Nanobody mutations against a NUDIX hydrolase

The target is a NUDIX hydrolase from Hyphomicrobiales.

Target sequence: MSRKDKKKRPADTQHQVGALPVRERDGRLEVCLITTRETSRWSIPKGWPMKGRNDWEAARIEAEQEAGLVGTVGKKPCGSFIYWKRRAEHFDLVEVCVYPLRVNATLPTWKEIGQRQVRWVLPADAALVVEEPGLSSLLQSMKP

Starting nanobody, numbered sequentially along the chain: EVQLVESGGGLVQAGGSLRLSCVASGITISRAFMAWYRQPPGNERDWVATILLDIEEYADSVKGRFTVSRDNAKNTLYLQMNSLEPEDTATYYCWDAYNNIWGQGTLVTVSS

The predicted pose of the binder on its target:
Amino acid sequence: MSRKDKKKRPADTQHQVGALPVRERDGRLEVCLITTRETSRWSIPKGWPMKGRNDWEAARIEAEQEAGLVGTVGKKPCGSFIYWKRRAEHFDLVEVCVYPLRVNATLPTWKEIGQRQVRWVLPADAALVVEEPGLSSLLQSMKP
Amino acid sequence: EVQLVESGGGLVQAGGSLRLSCVASGITISRAFMAWYRQPPGNERDWVATILLDIEEYADSVKGRFTVSRDNAKNTLYLQMNSLEPEDTATYYCWDAYNNIWGQGTLVTVSS
């Protein structure tokens, strides 16, 4: 009993990478959110680390594959958040290390086009619609 | 109240250098999405450089000659301008993207 509970503590936390996509449009700073495929919850592009690639590079690739975003990714994290990922018989605790992505373009087609909604919103609005408290806090912290 | 105050402009000969400063108040510059723009006389405002955390981006016309940076202790954004050309003549503005606040600008004149 207690050993299984201890296996679900932070020491067993899985690692993901995410991109916080940022652009300027009409004198406004915007961030890009996408929906998760199964639950249609608003989040940022994220995924597992990639063999042979730095984490910031993996985050850039996830943003391109999931949302069609092209830009310059920062090599230093701008924050992190945790969430519970549902599995068949348990939940995994996942920590997402977040890298800023200055978006310069959106591709006309990309790997997951049509599988997710993609939406540009103000950071304050983004903070209200995402469900993970840590992601909401990260988005609020964009207010300088 | 958010305020941005640019300084450091002036008259400089072609090939010279200047460093512009943008002192910020009401925001913390270390995490801010900031940019430099310039408005040549009689023309529209053009993007020059952007800084967001460790990301720096530059317009093609200034790449390799200009460097954006910040001093978090002084809450100040800088634009180091080297190898200045007459076409760099403009009023330079700093900009805080989150609040959409501009400074009043500082004039740079590059003579031939």

All structures here are models, and every effect on binding is a computed estimate that has not been tested by experiment.

Mutant 1. Leu52Phe is computed to be favorable relative to the starting design. In CDR2, Leu52 rests against target Val22. The phenylalanine keeps that contact and also reaches target Pro100, so the larger ring probably covers these nonpolar strand residues more fully. Binder Glu57 loses its hydrogen bond to target Thr72, but the mutant still comes out ahead and becomes the current lead.

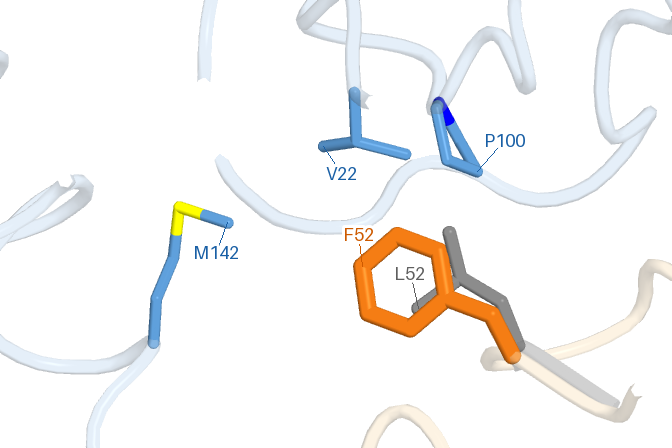
Leu52Phe beside target Val22, Pro100 and Met142, with the old side chain in gray, the new one in orange and target residues in blue. Throughout, dashed lines are the polar contacts of just the one model drawn; the text goes by what most predictions agree on, which may be fewer bonds.

Mutant 2. Ala97Ser is strongly disfavored by the calculation. The methyl group of this CDR3 alanine lies against target Leu29, and the serine version yields no reliable model of the complex. A hydroxyl may be costly to bury beside a leucine, although there are no new contacts to check that against. Ala97 stays.

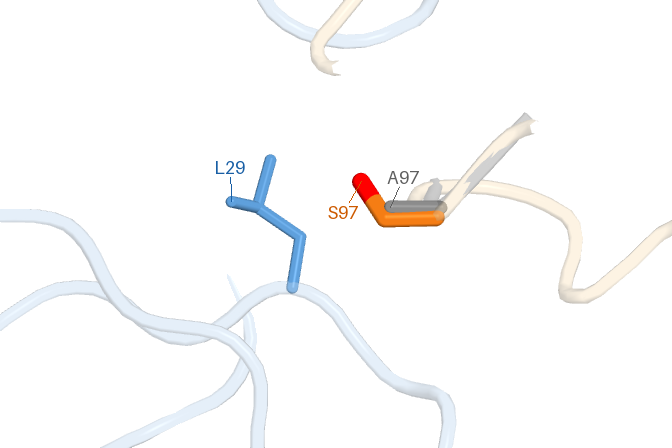
Ala97Ser with target Leu29.

Mutant 3. Ile55Asp + Ala97Met + Asn100Ser is computed to be very unfavorable, and the binder cannot be placed with confidence. In the current lead, CDR2 Ile55 nestles among target Thr72, Val73, Gly74, Pro100 and Arg102. In CDR3, Ala97 meets target Leu29 and Asn100 only grazes target Gly27. Putting a charge in place of the isoleucine could be costly, as could crowding the alanine's site, but the effects cannot be separated.

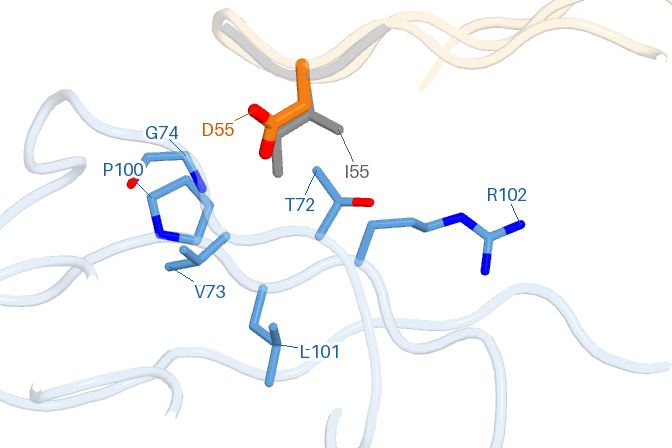
Ile55Asp, overlaid on the earlier design's pose, with target Thr72, Val73, Gly74, Pro100 and Arg102.

Mutant 4. The calculation heavily disfavors Tyr98Asn. This CDR3 tyrosine spans target Leu29, Pro123 and the C-terminal stretch of Met142, Lys143 and Pro144. With asparagine, no dependable binding arrangement emerges. A short polar amide probably cannot replace the broad surface that the ring offers to this largely nonpolar patch, so Tyr98 is retained.

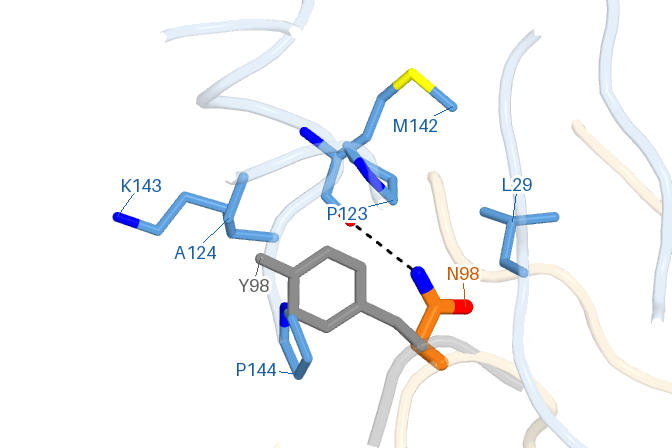
Tyr98Asn with target Leu29, Pro123, Met142, Lys143 and Pro144.

Mutant 5. Ala32Gly + Ile55Leu + Asn99Lys is also computed to be highly unfavorable, with the position of the binder left uncertain. Before mutation, CDR1 Ala32 touches target Pro144, CDR3 Asn99 brushes the same proline, and Ile55 sits between the target's Thr72 to Gly74 segment and its Pro100 and Arg102. Glycine removes a methyl group, leucine moves a branch point and lysine adds a charge. Any of these might be responsible, and none is kept.

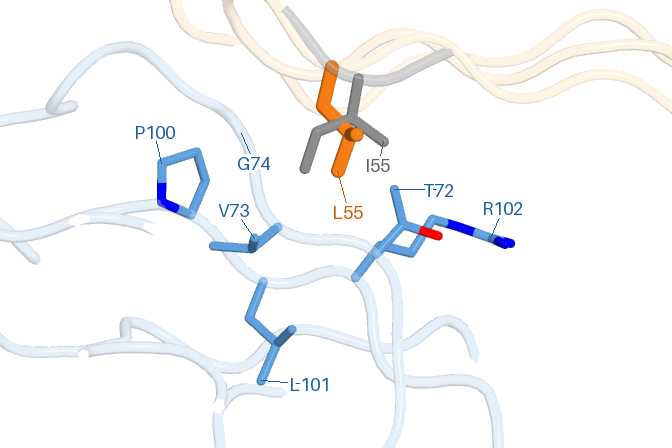
Ile55Leu with target Thr72, Val73, Gly74, Pro100 and Arg102.

Mutant 6. Phe33Tyr is computed to be essentially neutral. The CDR1 ring still contacts target Val22, Leu29 and Arg102, and its new hydroxyl hydrogen bonds to target Glu24 and Arg102. Binder Tyr37 and Thr50 also bond to Glu24, and binder Arg31 to the backbone of target Cys78, while binder Glu57 lets go of target Asn104. The added bonds may only repay the cost of taking polar groups out of water. Phe33 remains.

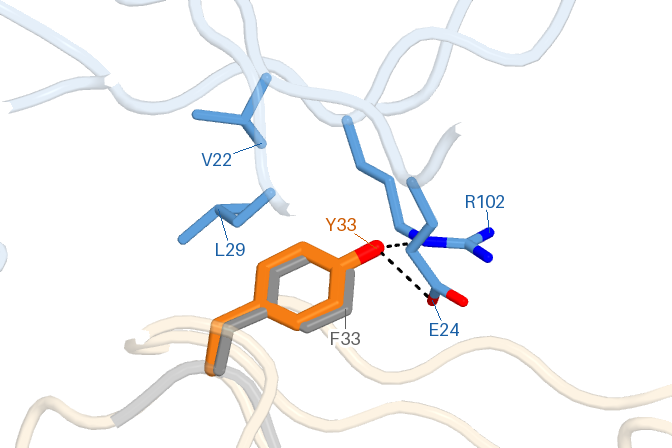
Phe33Tyr with target Val22, Glu24, Leu29 and Arg102.

Mutant 7. Trp95Phe is disfavored by the calculation. Both rings at this CDR3 position lie against target Glu24 and Gly27. Elsewhere, binder Phe33 reaches Glu24, binder Ala97 forms a backbone hydrogen bond with target Leu29, and binder Glu57 trades its bond to target Asn104 for one to Thr72. These contacts do not readily explain the loss. Possibly phenylalanine gives up surface while offering nothing polar to the nearby carboxylate.

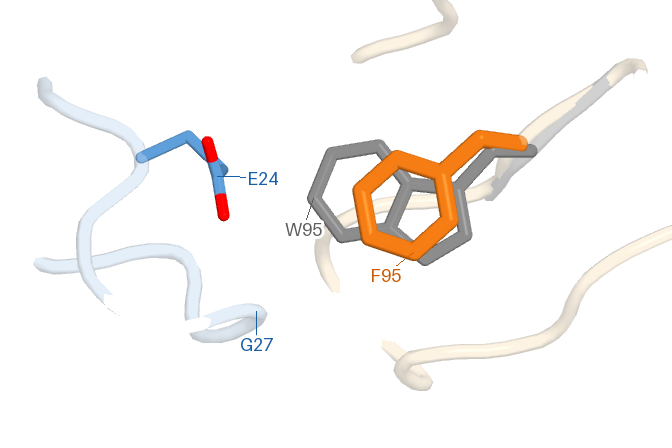
Trp95Phe with target Glu24 and Gly27.

Mutant 8. Trp95Lys + Ala97Ser + Tyr98Asn is computed to be strongly unfavorable. Lys95 forms a salt bridge with target Glu24 and a hydrogen bond to the Gly27 backbone, and Ser97 bonds to target Glu24 and the Leu29 backbone. Asn98, however, exchanges the tyrosine's broad packing for a hydrogen bond to the backbone of target Met142, and binder Ala32 loses target Pro144. The serine and asparagine were each damaging alone, so this result says little about the lysine.

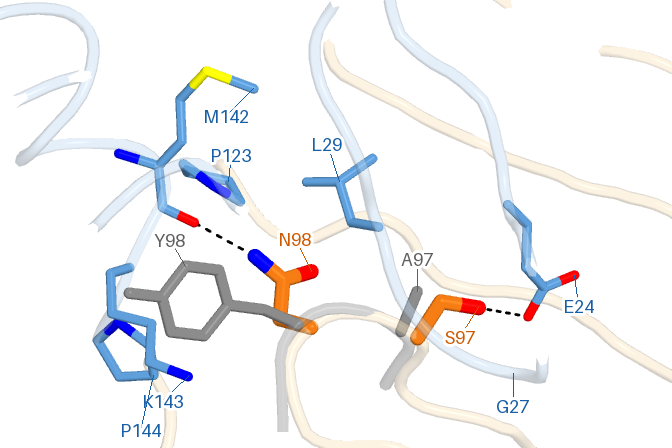
Tyr98Asn and Ala97Ser with target Glu24, Gly27, Leu29, Pro123, Met142 and Pro144.

Mutant 9. Phe33Tyr + Trp95Lys + Tyr98Asn is disfavored by a wide margin. Tyr33 keeps the ring's contacts and hydrogen bonds to target Arg102, while Lys95 again engages target Glu24 and Gly27. As before, Asn98 holds only the backbone of target Met142, and binder Ala32 parts from target Pro144. Lost packing at the target's C-terminus is the likeliest cause, given the result for Tyr98Asn alone. The current lead still carries only Leu52Phe.

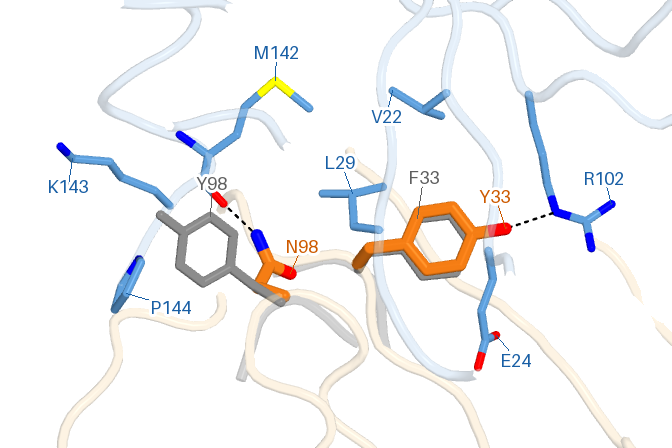
Phe33Tyr and Tyr98Asn with target Val22, Glu24, Leu29, Arg102, Met142 and Pro144.

Mutant 10. Tyr98Trp is computed to be markedly unfavorable. The tryptophan meets the same target residues as the tyrosine: Leu29, Pro123, Met142, Lys143 and Pro144. Binder Phe52 even gains contact with target Met142, and binder Arg31 bonds to the backbone of target Cys78. Nothing in these contacts accounts for so large a drop. The bulkier ring may fit awkwardly in this particular background.

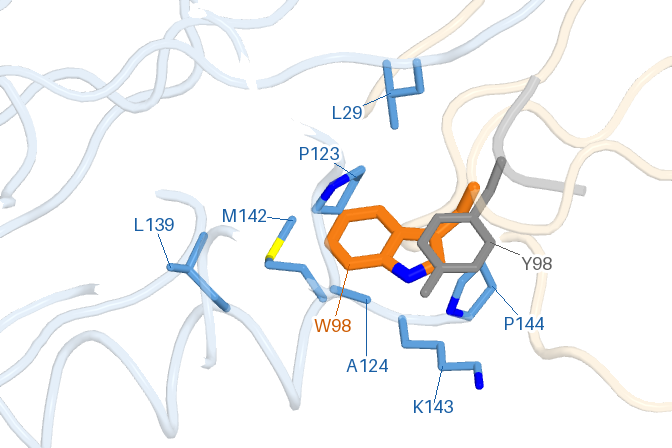
Tyr98Trp with target Leu29, Pro123, Met142, Lys143 and Pro144.

Mutant 11. Phe52Trp + Tyr98Trp + Asn99Tyr is favored by the calculation. Trp52 covers target Val22 and Pro100, as the phenylalanine did. Trp98 keeps target Pro123 and Met142 to Pro144 but leaves Leu29. Tyr99 settles against target Pro144, which the asparagine only skimmed, and aromatic rings often pair well with proline. Since Tyr98Trp alone was costly, one or both of its companions apparently compensate for it or change how it fits. All three enter the current lead.

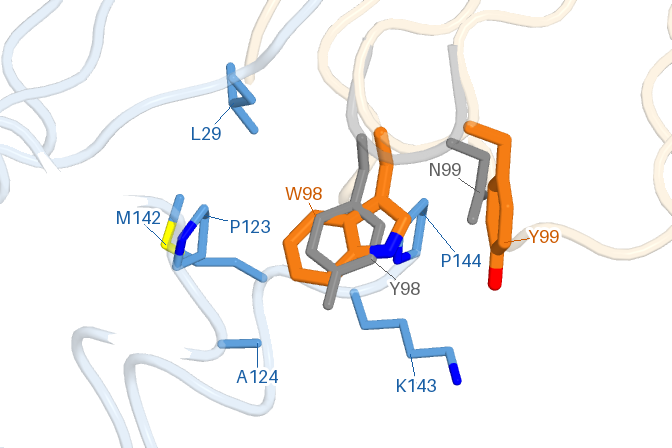
Tyr98Trp and Asn99Tyr with target Leu29, Pro123, Met142, Lys143 and Pro144.

Mutant 12. Trp52Leu + Leu53Ile + Asn100Gly is computed to be unfavorable. Leu52 holds on to target Pro100 but loses Val22. Next to it in CDR2, Ile53 keeps the leucine's contacts with target Cys78 and Pro100 and adds Lys76. Binder Gly100, like the asparagine, scarcely meets target Gly27. Losing the ring at position 52 is a plausible cause, consistent with mutant 1, though it is not isolated here. The current lead stands.

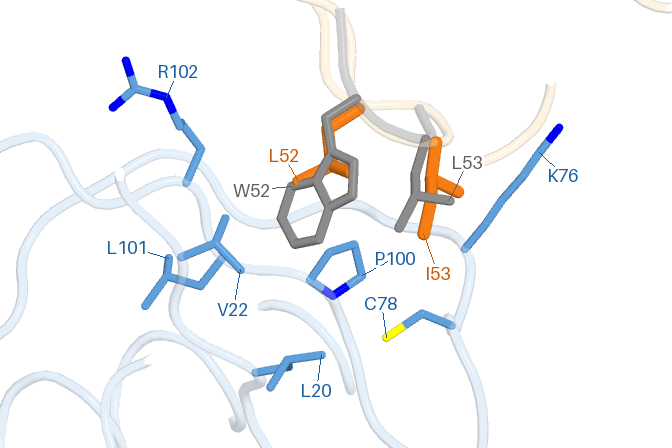
Trp52Leu and Leu53Ile with target Val22, Lys76, Cys78 and Pro100.

Mutant 13. Ala97Ser, now made in the triple-tryptophan background of Trp52, Trp95 and Trp98, is disfavored by the calculation. The alanine's packing against target Leu29 gives way to only faint contact with target Gly27, Arg28 and Leu29. The penalty is smaller than in mutant 2 but points the same way, suggesting that this spot prefers a plain methyl group to a hydroxyl.

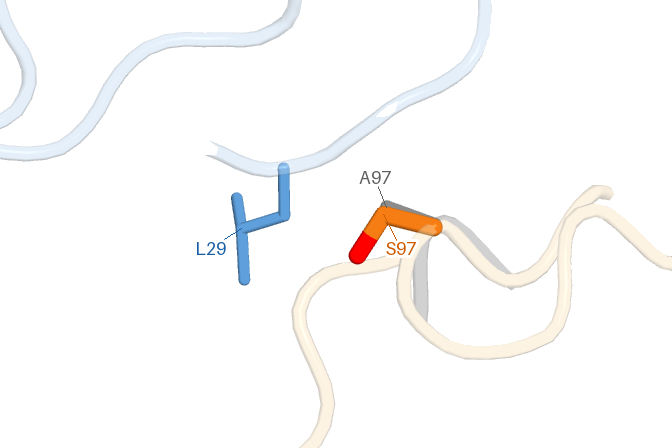
Ala97Ser with target Leu29.

Mutant 14. Trp98Asn is computed to be severely unfavorable. Removing the ring that covers target Pro123, Met142, Lys143 and Pro144 leaves no trustworthy model of the complex. Asparagine has now fared badly as a replacement for both tyrosine and tryptophan, which supports the idea that this patch needs a large, flat side chain.

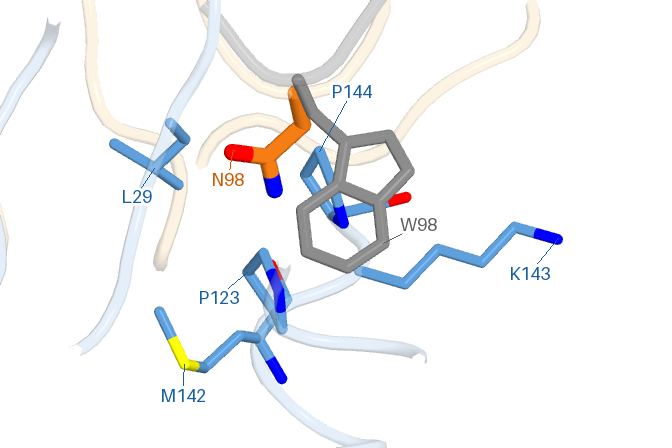
Trp98Asn, overlaid on the earlier design's pose, with target Leu29, Pro123, Met142, Lys143 and Pro144.

Mutant 15. The calculation neither favors nor disfavors Leu53Thr. The shorter threonine keeps target Pro100 and gives up Cys78, while the neighboring binder Trp52 picks up target Leu101. Either that gain offsets the loss or the Cys78 contact contributes little. The position seems tolerant of a smaller, more polar residue, but the current lead keeps Leu53.

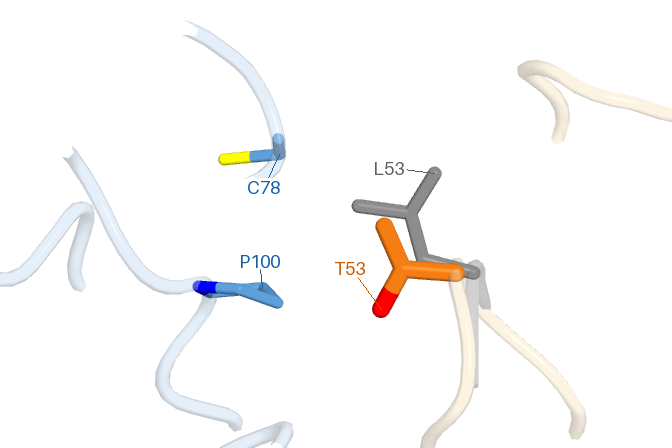
Leu53Thr with target Cys78 and Pro100.

Mutant 16. Ile29Leu makes no appreciable difference in the calculation. Neither side chain at this CDR1 position has a persistent contact with the target, so exchanging one hydrophobic isomer for another would be expected to matter little. The binder keeps Ile29.

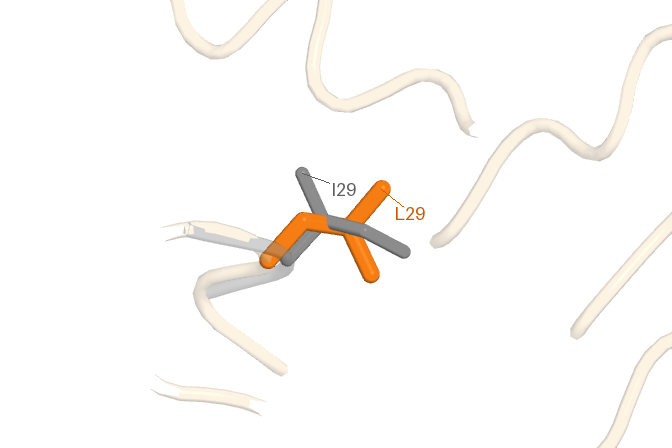
Ile29Leu, with no target residue near enough to be drawn.

Mutant 17. Trp95Lys, this time alone, is computed to be favorable. The tryptophan simply lay against target Glu24 and Gly27, whereas lysine forms a salt bridge with Glu24 and a hydrogen bond to the Gly27 backbone. Binder Tyr37, in the framework, and Ala97 also engage Glu24, and binder Glu57 bonds to target Thr72, although binder Tyr99 slips off target Pro144. A positive charge evidently suits this acidic spot better than either ring, and in mutants 8 and 9 its partners probably masked any benefit. Lys95 joins the current lead.

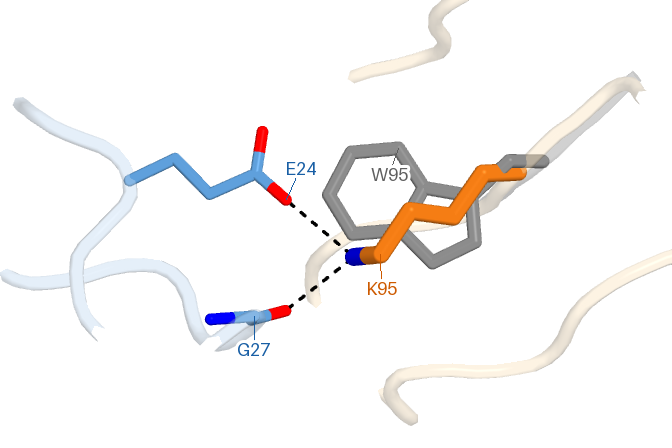
Trp95Lys with target Glu24 and Gly27.

Mutant 18. Trp98Gln is disfavored by the calculation. In the current lead, Trp98 covers target Pro123 and Met142 to Pro144 and makes a backbone hydrogen bond with target Arg28. Glutamine instead touches target Leu29 and bonds to the Met142 backbone. Binder Tyr99 regains target Pro144, but binder Arg31 and Ala32 both lose it, and Arg31 shifts its hydrogen bond from the backbone of target Lys143 to that of Cys78. The ring therefore seems to help hold CDR1 against the target's C-terminus too. Trp98 stays.

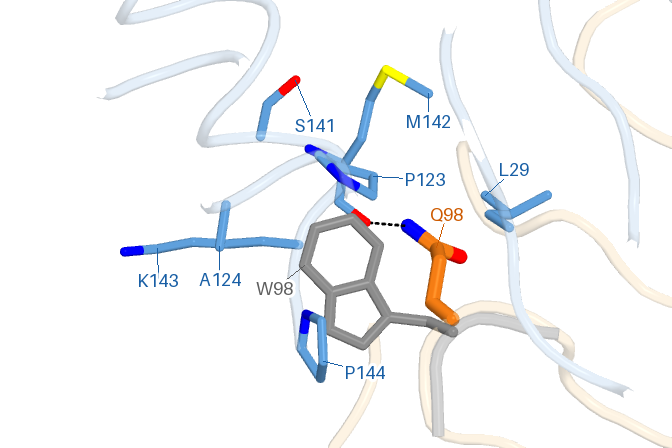
Trp98Gln with target Leu29, Pro123, Met142, Lys143 and Pro144.

The best design overall is mutant 17, which differs from the start by Leu52Trp + Trp95Lys + Tyr98Trp + Asn99Tyr. The calculation strongly favors it over the starting nanobody and models its interface with confidence.

Final sequence: EVQLVESGGGLVQAGGSLRLSCVASGITISRAFMAWYRQPPGNERDWVATIWLDIEEYADSVKGRFTVSRDNAKNTLYLQMNSLEPEDTATYYCKDAWYNIWGQGTLVTVSS

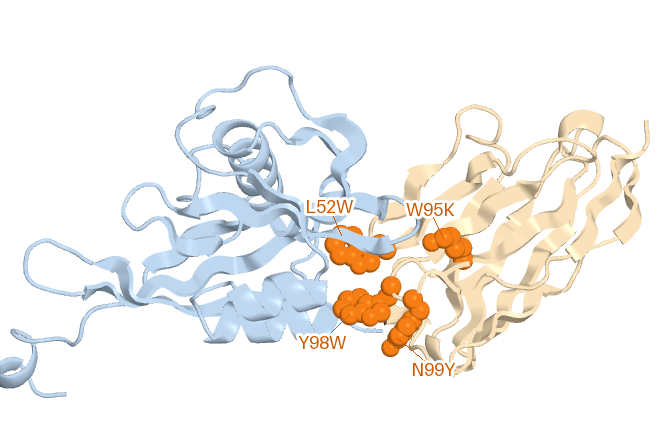
The whole final complex, with the target in pale blue, the binder in pale orange and side chains that differ from the start as orange spheres.

Against this target, the predictions favor aromatic cover for the nonpolar patches and a charged partner for Glu24. Binder position 52 does best with a ring over target Val22 and Pro100, and position 95 with a lysine that reaches target Glu24 and the Gly27 backbone. Position 98 needs a large ring against target Pro123 and Met142 to Pro144. Tyrosine serves there, while tryptophan is favored only in the company of binder Trp52 and Tyr99. Position 97 prefers alanine beside target Leu29.

The rest of the modeled interface comes from the start. Binder Phe33 lies over target Val22, Leu29 and Arg102, and tyrosine does about as well there. Binder Asp54 bonds to the backbone of target Lys75 and Lys76, Ile55 fills the space between target Thr72 to Gly74 and Pro100 to Arg102, and Glu57 forms a salt bridge with target Arg102. These three were never changed singly, so their individual worth is unknown. Binder positions 29 and 53 tolerate the single substitutions tried.

The predictions argue against asparagine or glutamine at binder position 98, serine at 97 and phenylalanine at 95, and against counting on extra hydrogen bonds to make up for lost nonpolar packing.